User: The target is a DUF1798 domain-containing protein from Bacillota: MDLQDITKTLKHHLILLKNKYEMNEPPASMRDKSFFQQVKEETTPIYDLLEEWEALGLQTVKERKVNVHPHQITSTKENMELLLMHSYYVDVKRKRYMELYNSITYIFDQLIEELQ

The starting binder is a nanobody: QVQLVESGGGLVQPGGSLRLSCAASGFTDPLLRVIWMGWFRQAPGQGLEAVAAIFVPGGITYYADSVKGRFTISRDNSKNTLYLQMNSLRAEDTAVYYCAAWVYIRGISGGSEDYWGQGTLVTVSS

Predicted complex (target, then binder):
């Protein structure tokens, strides 16, 4: 997949994660091994996409095909990783969650627009 | 071979301190990325209880209510050693303490694994 396609796919995941955050409650115990396994299974494909997205994003910025700084790529991956865990564990207040969500969306939307 | 080996357990009086270490070996493969590390404990006749964890992306720490303010989890700069500083120990802290790690394996679709140490005994007794 190219950078635009991966970014669109990640944006779809971002929307689903927000829905999960809004519908979920914090788990009753961190000892729930079945919940831990569910989180692992559901998030591993997203980690796969994020690794590929960062590599292609940094290359695309280096080639000057988009008006995005390399730090914005690395920070957006980092924010997505935090938001991923917050979506399942529901361990931050909505204001902080939405700050991450909006910052990620801003970069994803800029990339999608600039790559057509 | 990825391995987690705990150390630092022992016999200590109430009010004392211990520092547990978890040495992670076999994590030199650049395809392995640690996502989460933590300490769990199991007291005699009890189930496994989460004590403290660190989410490696972002460095966020989590503590069970029973240990907040007394225990501190940390990782060193090598990224291969996890610590648990246990202060103001109580008899109810007596347990086998396990180190655990969740690892993402790059280059293998759906590649994630969790690893567990064999445990180190902490006994808090007069």
């Amino acid at each position: 997949m190219d950078l635009q396609d991966i970014t669109k796919t990640l944006k779809h995941h971002l929307i689903l994660l927000k829905n999960k955050y809004e519908m979920n409650e914090p788990p009753a115990s961190m000892r729930d091994k079945s919940f831990f396994q569910q989180v692992k299974e559901e998030t591993t494909p997203i980690y796969d996409l994020l690794e590929e997205w960062e590599a292609l994003g940094l290359q695309t910025v280096k080639e000057r095909k988009v008006n995005v700084h390399p730090h914005q790529i690395t920070s957006t991956k980092e924010n997505m990783e935090l938001l991923l865990m917050h979506s399942y564990y529901v361990d931050v207040k909505r204001k902080r969650y939405m700050e991450l969500y909006n910052s990620i969306t801003y970069i994803f939307d800029q990339l999608i627009e600039e790559l057509q | 071979q990825v391995q987690l080996v705990e150390s630092g357990g022992g016999l200590v009086q109430p009010g004392g301190s211990l520092r547990l270490s978890c040495a992670a070996s076999g994590f030199t493969d650049p395809l392995l990325r640690v996502i989460w590390m933590g300490w769990f404990r199991q007291a005699p006749g009890q189930g496994l209880e989460a004590v403290a964890a660190i989410f490696v992306p972002g460095g966020i720490t989590y503590y069970a209510d029973s240990v907040k303010g007394r225990f501190t989890i940390s990782r060193d700069n090598s990224k291969n050693t996890l610590y648990l500083q246990m202060n103001s120990l109580r008899a109810e802290d007596t347990a086998v303490y396990y180190c655990a790690a969740w690892v993402y394996i790059r280059g293998i679709s759906g590649g994630s694994e969790d690893y567990w140490g064999q445990g180190t005994l902490v006994t808090v007794s007069s």

What is the site like?

Advisor: It is mostly helical. Target F36, Y47, L82, M85 and Y89 offer hydrophobic surface, D48, E51 and E81 are acidic, and K40 and K77 are basic. Every structure and binding outcome here is a computed prediction, not a measurement, and the starting nanobody has no reliable pose. Numbering runs sequentially along each chain, without an antibody scheme.

User: Would the nanobody bind better or worse after S109R in CDR3?

Advisor: Better, by prediction. A pose emerges, with the arginine just reaching target D48 and E52. Attraction to these acids may explain the gain. This becomes the working design.

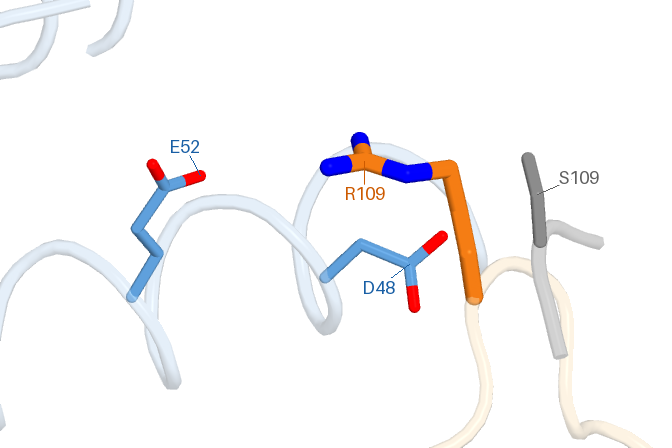
S109R near target D48 and E52, with the old side chain gray, the new one orange and target residues blue. Dashes in these pictures mark polar contacts in a single prediction; the text goes by what most predictions agree on, which may be fewer bonds.

User: Would F55L in CDR2 be a gain or a loss?

Advisor: A predicted loss. Binder F55 rests against target M85 and Y89, while the leucine design cannot be placed reliably. A broad aromatic ring probably covers this hydrophobic patch better.

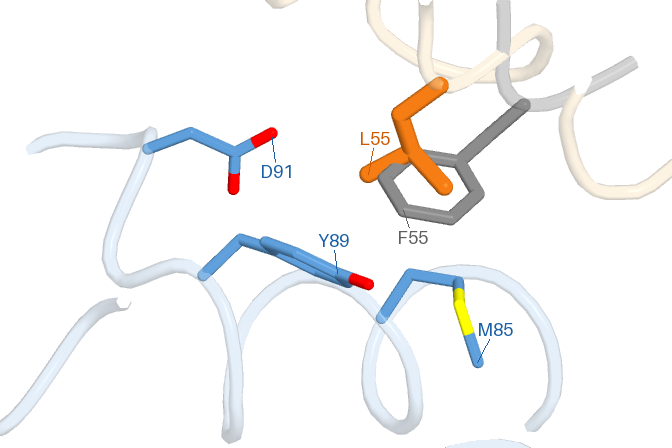
F55L with target M85, Y89 and D91.

User: Where does S112G in CDR3 stand relative to the working design?

Advisor: Behind it in predicted binding. Binder S112 lies against target T44 and hydrogen-bonds to it. With glycine the pose is uncertain, perhaps because the hydroxyl is gone and the loop is more flexible.

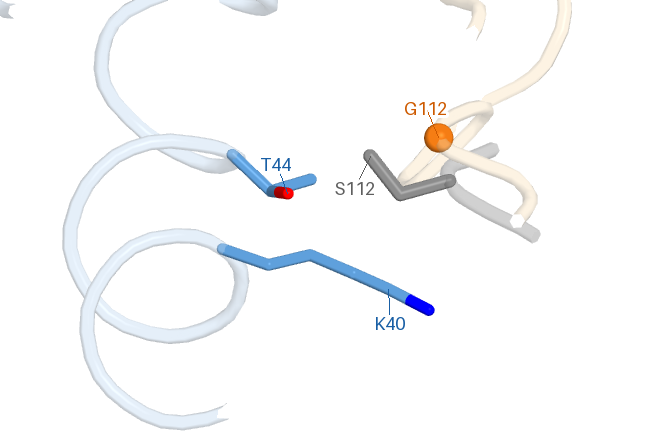
S112G with target K40 and T44.

User: What is the expected effect of S112D?

Advisor: Decline. It is a large one, and no dependable pose remains. Aspartate puts a larger, charged group where serine meets target T44, which suggests that this spot prefers a small, neutral hydrogen-bonding partner.

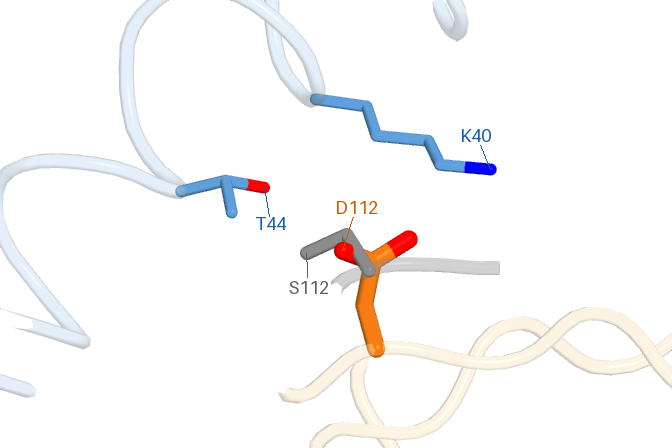
S112D beside target K40 and T44.

User: Would the nanobody bind better or worse with W36L/R109S/G110S?

Advisor: Far worse, as modelled. In the working design, W36 in CDR1 contacts target F36, M85 and Y89, R109 sits near the acids, and the G110 backbone hydrogen-bonds to target D48. The new design has no trustworthy pose. Lost aromatic surface, lost charge or a more restricted backbone could each contribute.

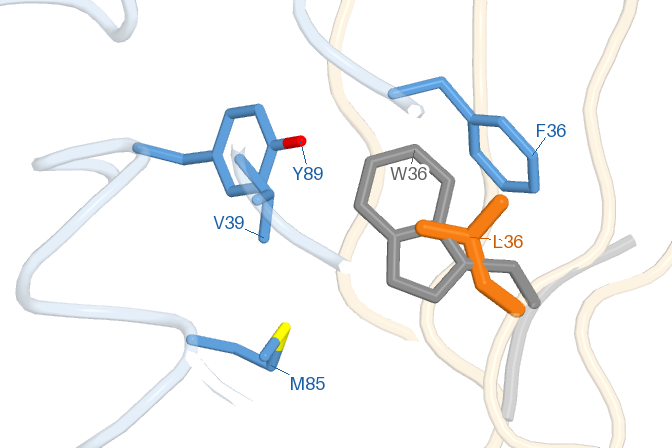
W36L with target F36, V39, M85 and Y89.

User: Is W102R/I108V/D114R, all in CDR3, a gain or a loss?

Advisor: A heavy predicted loss, with the pose unresolved. Binder W102 normally covers target F36, V39, K40 and Y47, and binder I108 grazes target D48. Binder D114 hydrogen-bonds to target Q37 and forms a salt bridge with K40. Two arginines near that lysine plausibly repel it, though the changes cannot be separated.

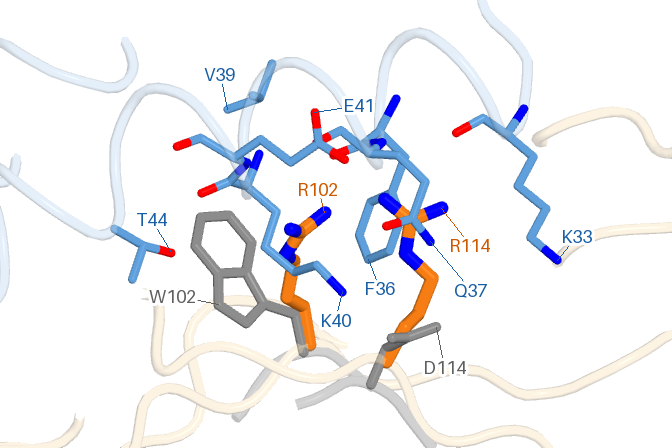
W102R/D114R laid onto the earlier design's pose, with target F36, Q37, V39 and K40.

User: Where does R33M in CDR1 stand?

Advisor: About level with the working design in predicted binding. Binder R33 forms salt bridges with target E51 and E81 but lies close to the positive K77. Methionine instead leans on target Y47. New packing and relief from repulsion may offset the lost bridges. The working design keeps R33.

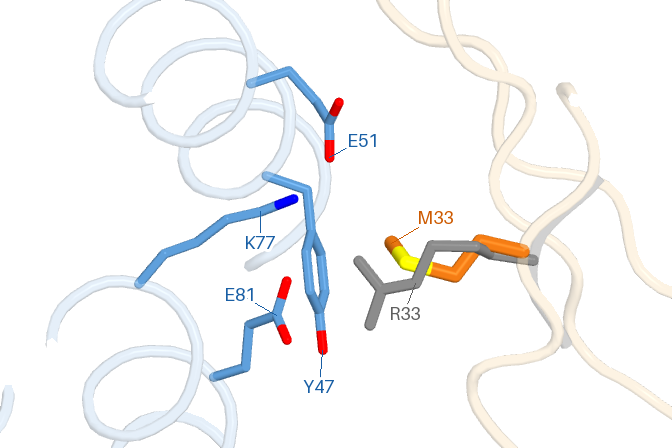
R33M with target Y47, E51, K77 and E81.

User: Give a verdict on the predicted effect of R33K/I60S/W102F.

Advisor: Decline. Lysine keeps the bridge to target E81, loses E51 and stays near K77. In CDR2, binder I60 packs against target L82, whereas serine only brushes H86 and D91. Phenylalanine at 102 retains target K40 but gives up F36, V39 and Y47. Reduced hydrophobic contact is a likely cause, though no single change is isolated.

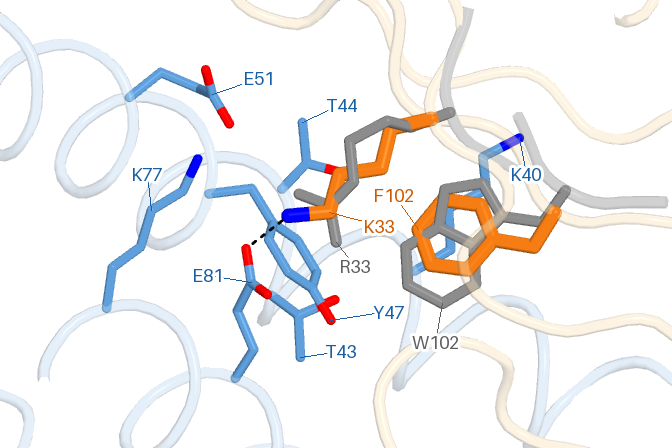
W102F/R33K with target K40, Y47, E51, K77 and E81.

User: Would R33S/I108R/R109L bind better or worse?

Advisor: Much worse, the prediction says, and it finds no settled pose. Serine cannot replace the bridges from binder R33 to target E51 and E81. The positive charge near target D48 also shifts from binder position 109 to 108, where it may be poorly placed.

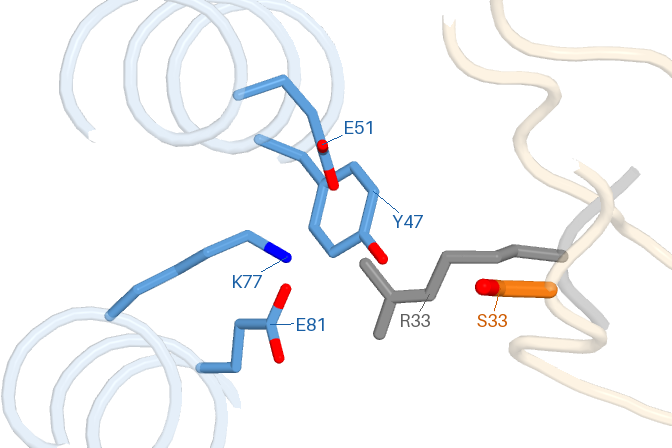
R33S with target Y47, E51, K77 and E81.

User: And R109L alone, gain or loss?

Advisor: A large computed loss. Although the arginine only skims target D48 and E52, leucine leaves the binder without a clear placement. Arginine outranks both serine and leucine here, which supports a role for its charge.

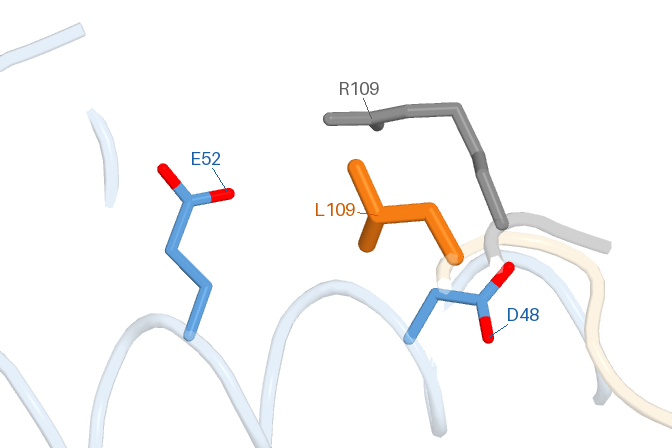
R109L with target D48 and E52.

User: How does W102Y compare with the working design?

Advisor: It is predicted to fall far behind. Tryptophan spans target F36, V39, K40 and Y47, and tyrosine yields no convincing pose. An aromatic ring alone seems insufficient, perhaps because this surface needs the larger indole.

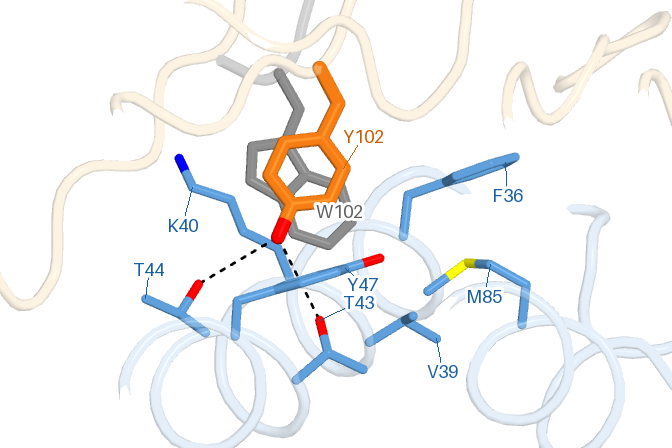
W102Y with target F36, V39, K40 and Y47.

User: What is expected of G58F/Y62H/W102D?

Advisor: Decline. The drop is steep and the pose undefined. Beforehand, G58 in CDR2 lightly touches target L82, while binder Y62 contacts target Y89 and hydrogen-bonds to D91. Putting aspartate on the hydrophobic surface that binder W102 covers looks costly, but added bulk at 58 or a smaller ring at 62 could also matter.

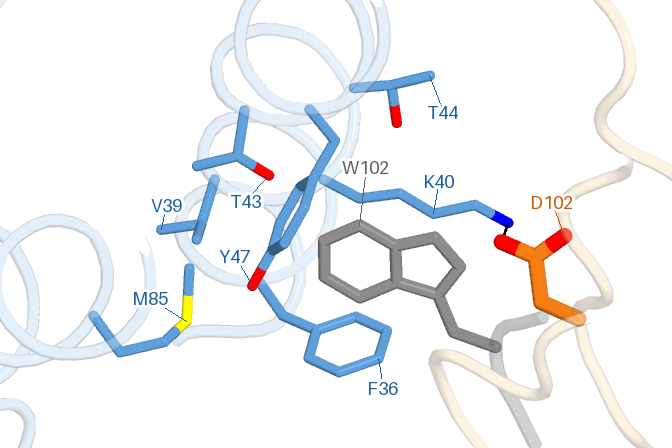
W102D with target F36, V39, K40 and Y47.

User: Would the nanobody bind better or worse after P57L in CDR2?

Advisor: Better, as computed. Proline hardly reaches target L82, whereas leucine packs against E78, E81 and L82. Its longer side chain probably meets both the target leucine and the nonpolar stems of the glutamates. The working design now carries P57L/S109R.

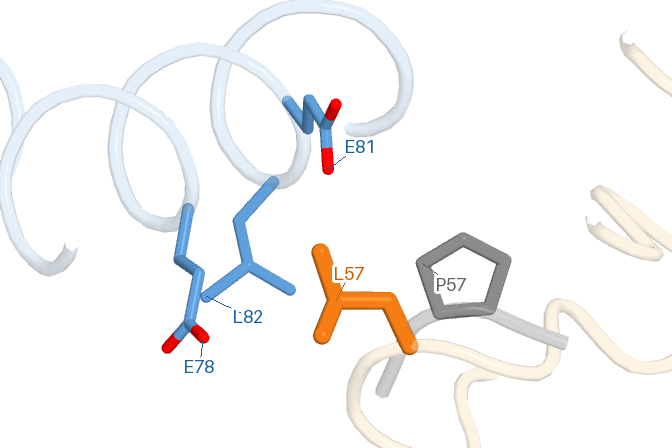
P57L with target E78, E81 and L82.

User: Would I35P/F55G/R106K be a gain or a loss?

Advisor: A large predicted loss, leaving no reliable pose. In the working design, I35 in CDR1 sits against target Y47, and binder F55 against target M85 and Y89. R106 in CDR3 forms a salt bridge with target E51, close to K77. Proline may distort its loop, glycine removes a ring, and lysine shortens the reach to the acid, so the cause could be shared.

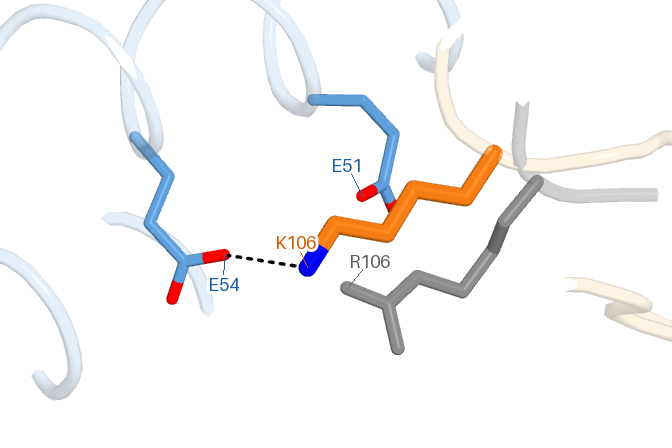
R106K with target E51 and E54.

User: Where does L57Y/Y104Q/R106K stand?

Advisor: Far behind the working design in the prediction. Y104 in CDR3 lies across target Y47, D48 and E51 and hydrogen-bonds to D48. Glutamine lacks its ring, tyrosine at 57 may crowd target E81 and L82, and lysine may bridge to E51 less well. With the new pose uncertain, these remain possibilities.

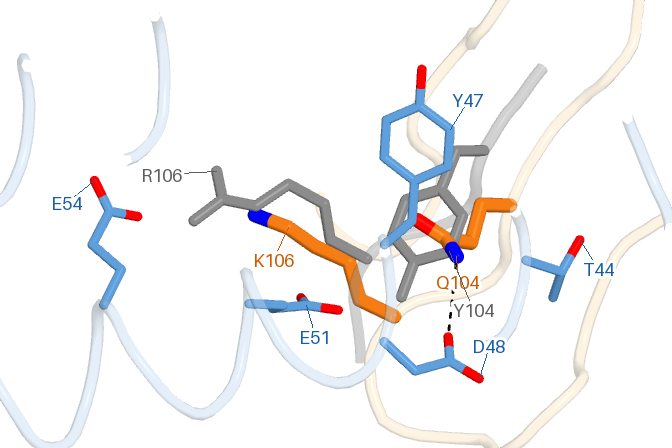
Y104Q/R106K with target Y47, D48, E51 and E54.

User: What is the forecast for S112D now that L57 is present?

Advisor: Decline. It is milder than before, and this time a pose holds. Aspartate only grazes target T44, losing serine's hydrogen bond and close fit, which again points to a preference for serine.

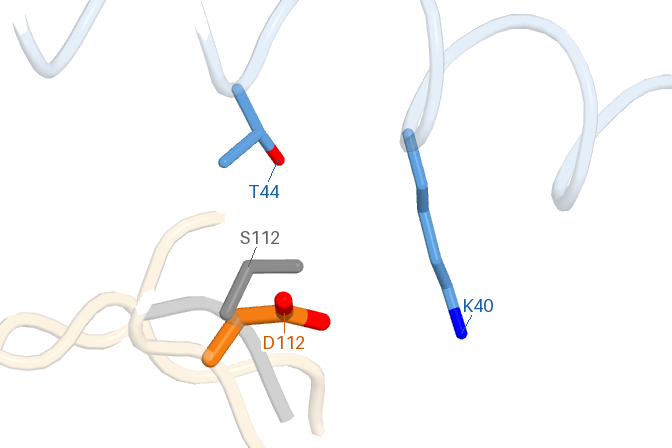
S112D near target K40 and T44.

User: Would the nanobody bind better or worse after Y104E?

Advisor: Far worse, by prediction, with no credible placement. Glutamate removes the ring that meets target Y47 and brings negative charge toward D48 and E51. Lost packing and repulsion probably act together.

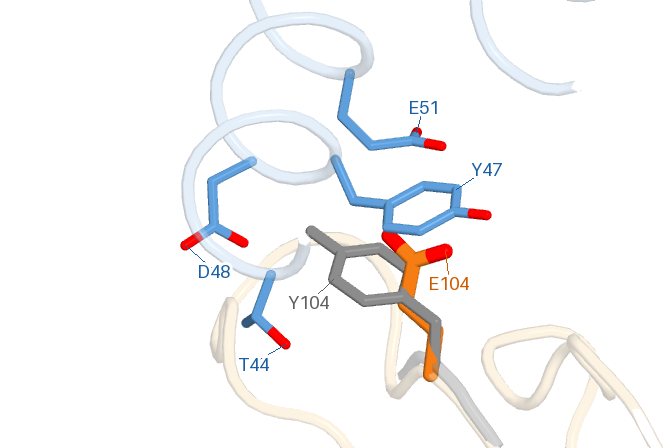
Y104E laid onto the earlier design's pose, with target T44, Y47, D48 and E51.

User: Is R33K/I60L/I108V a gain or a loss?

Advisor: A predicted gain. Binder K33 keeps the bridge to target E81, loses E51 and remains near K77. Leucine at 60 meets target H86 and D91 as isoleucine does, and valine at 108 still just brushes target D48. Elsewhere, binder D114 gains packing against target K40. These contacts do not clearly explain the gain or single out a change. All three enter the working design.

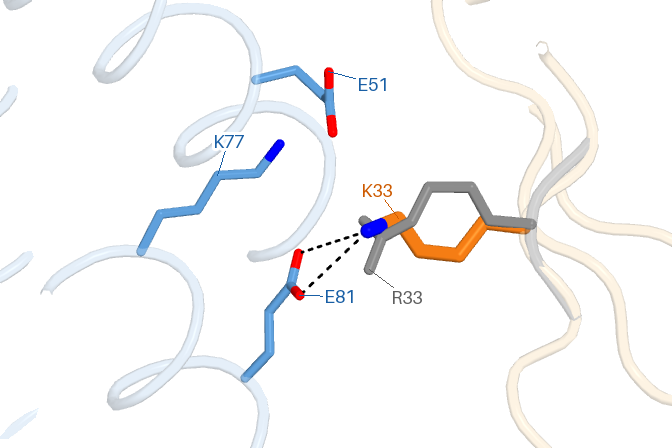
R33K with target E51, K77 and E81.

User: Which design is best overall?

Advisor: The one carrying R33K/P57L/I60L/I108V/S109R. Its predicted binding is far better than that of the start, with moderate confidence in the modelled interface.

Its sequence is: QVQLVESGGGLVQPGGSLRLSCAASGFTDPLLKVIWMGWFRQAPGQGLEAVAAIFVLGGLTYYADSVKGRFTISRDNSKNTLYLQMNSLRAEDTAVYYCAAWVYIRGVRGGSEDYWGQGTLVTVSS

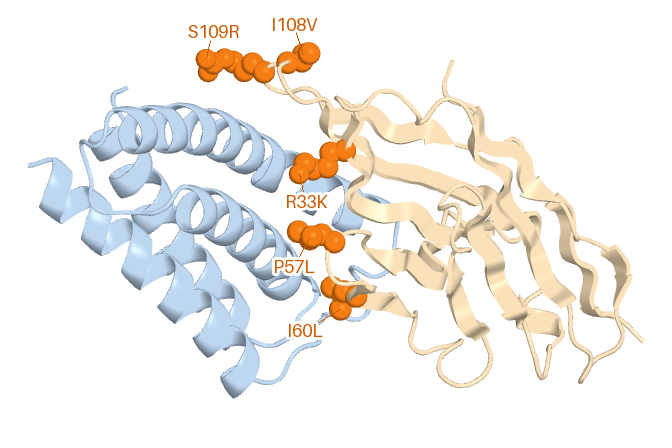
The whole final complex, with the target pale blue, the binder pale orange and side chains that differ from the start as orange spheres.

User: What does this target want from a binder?

Advisor: The predictions favor large aromatics on its helices: binder W102 on target K40 and Y47, binder Y104 on target Y47, D48 and E51, and binder F55 on target M85 and Y89. Leucine at 57 extends the packing to target L82. Binder W36, Y62 and framework F40 gather around target F36, though their individual contributions are not isolated.

Around this core, they favor complementary polar groups: arginine at 109 toward the acidic patch, despite little direct contact, and serine at 112 beside target T44. Binder K33, R106 and D114 form modelled salt bridges with target E81, E51 and K40 respectively, although position 33 also tolerates methionine.

They argue against shrinking the aromatics at binder positions 55 and 102, removing the positive charge at 109, using glycine at 112, or placing an acid at 104 or 112.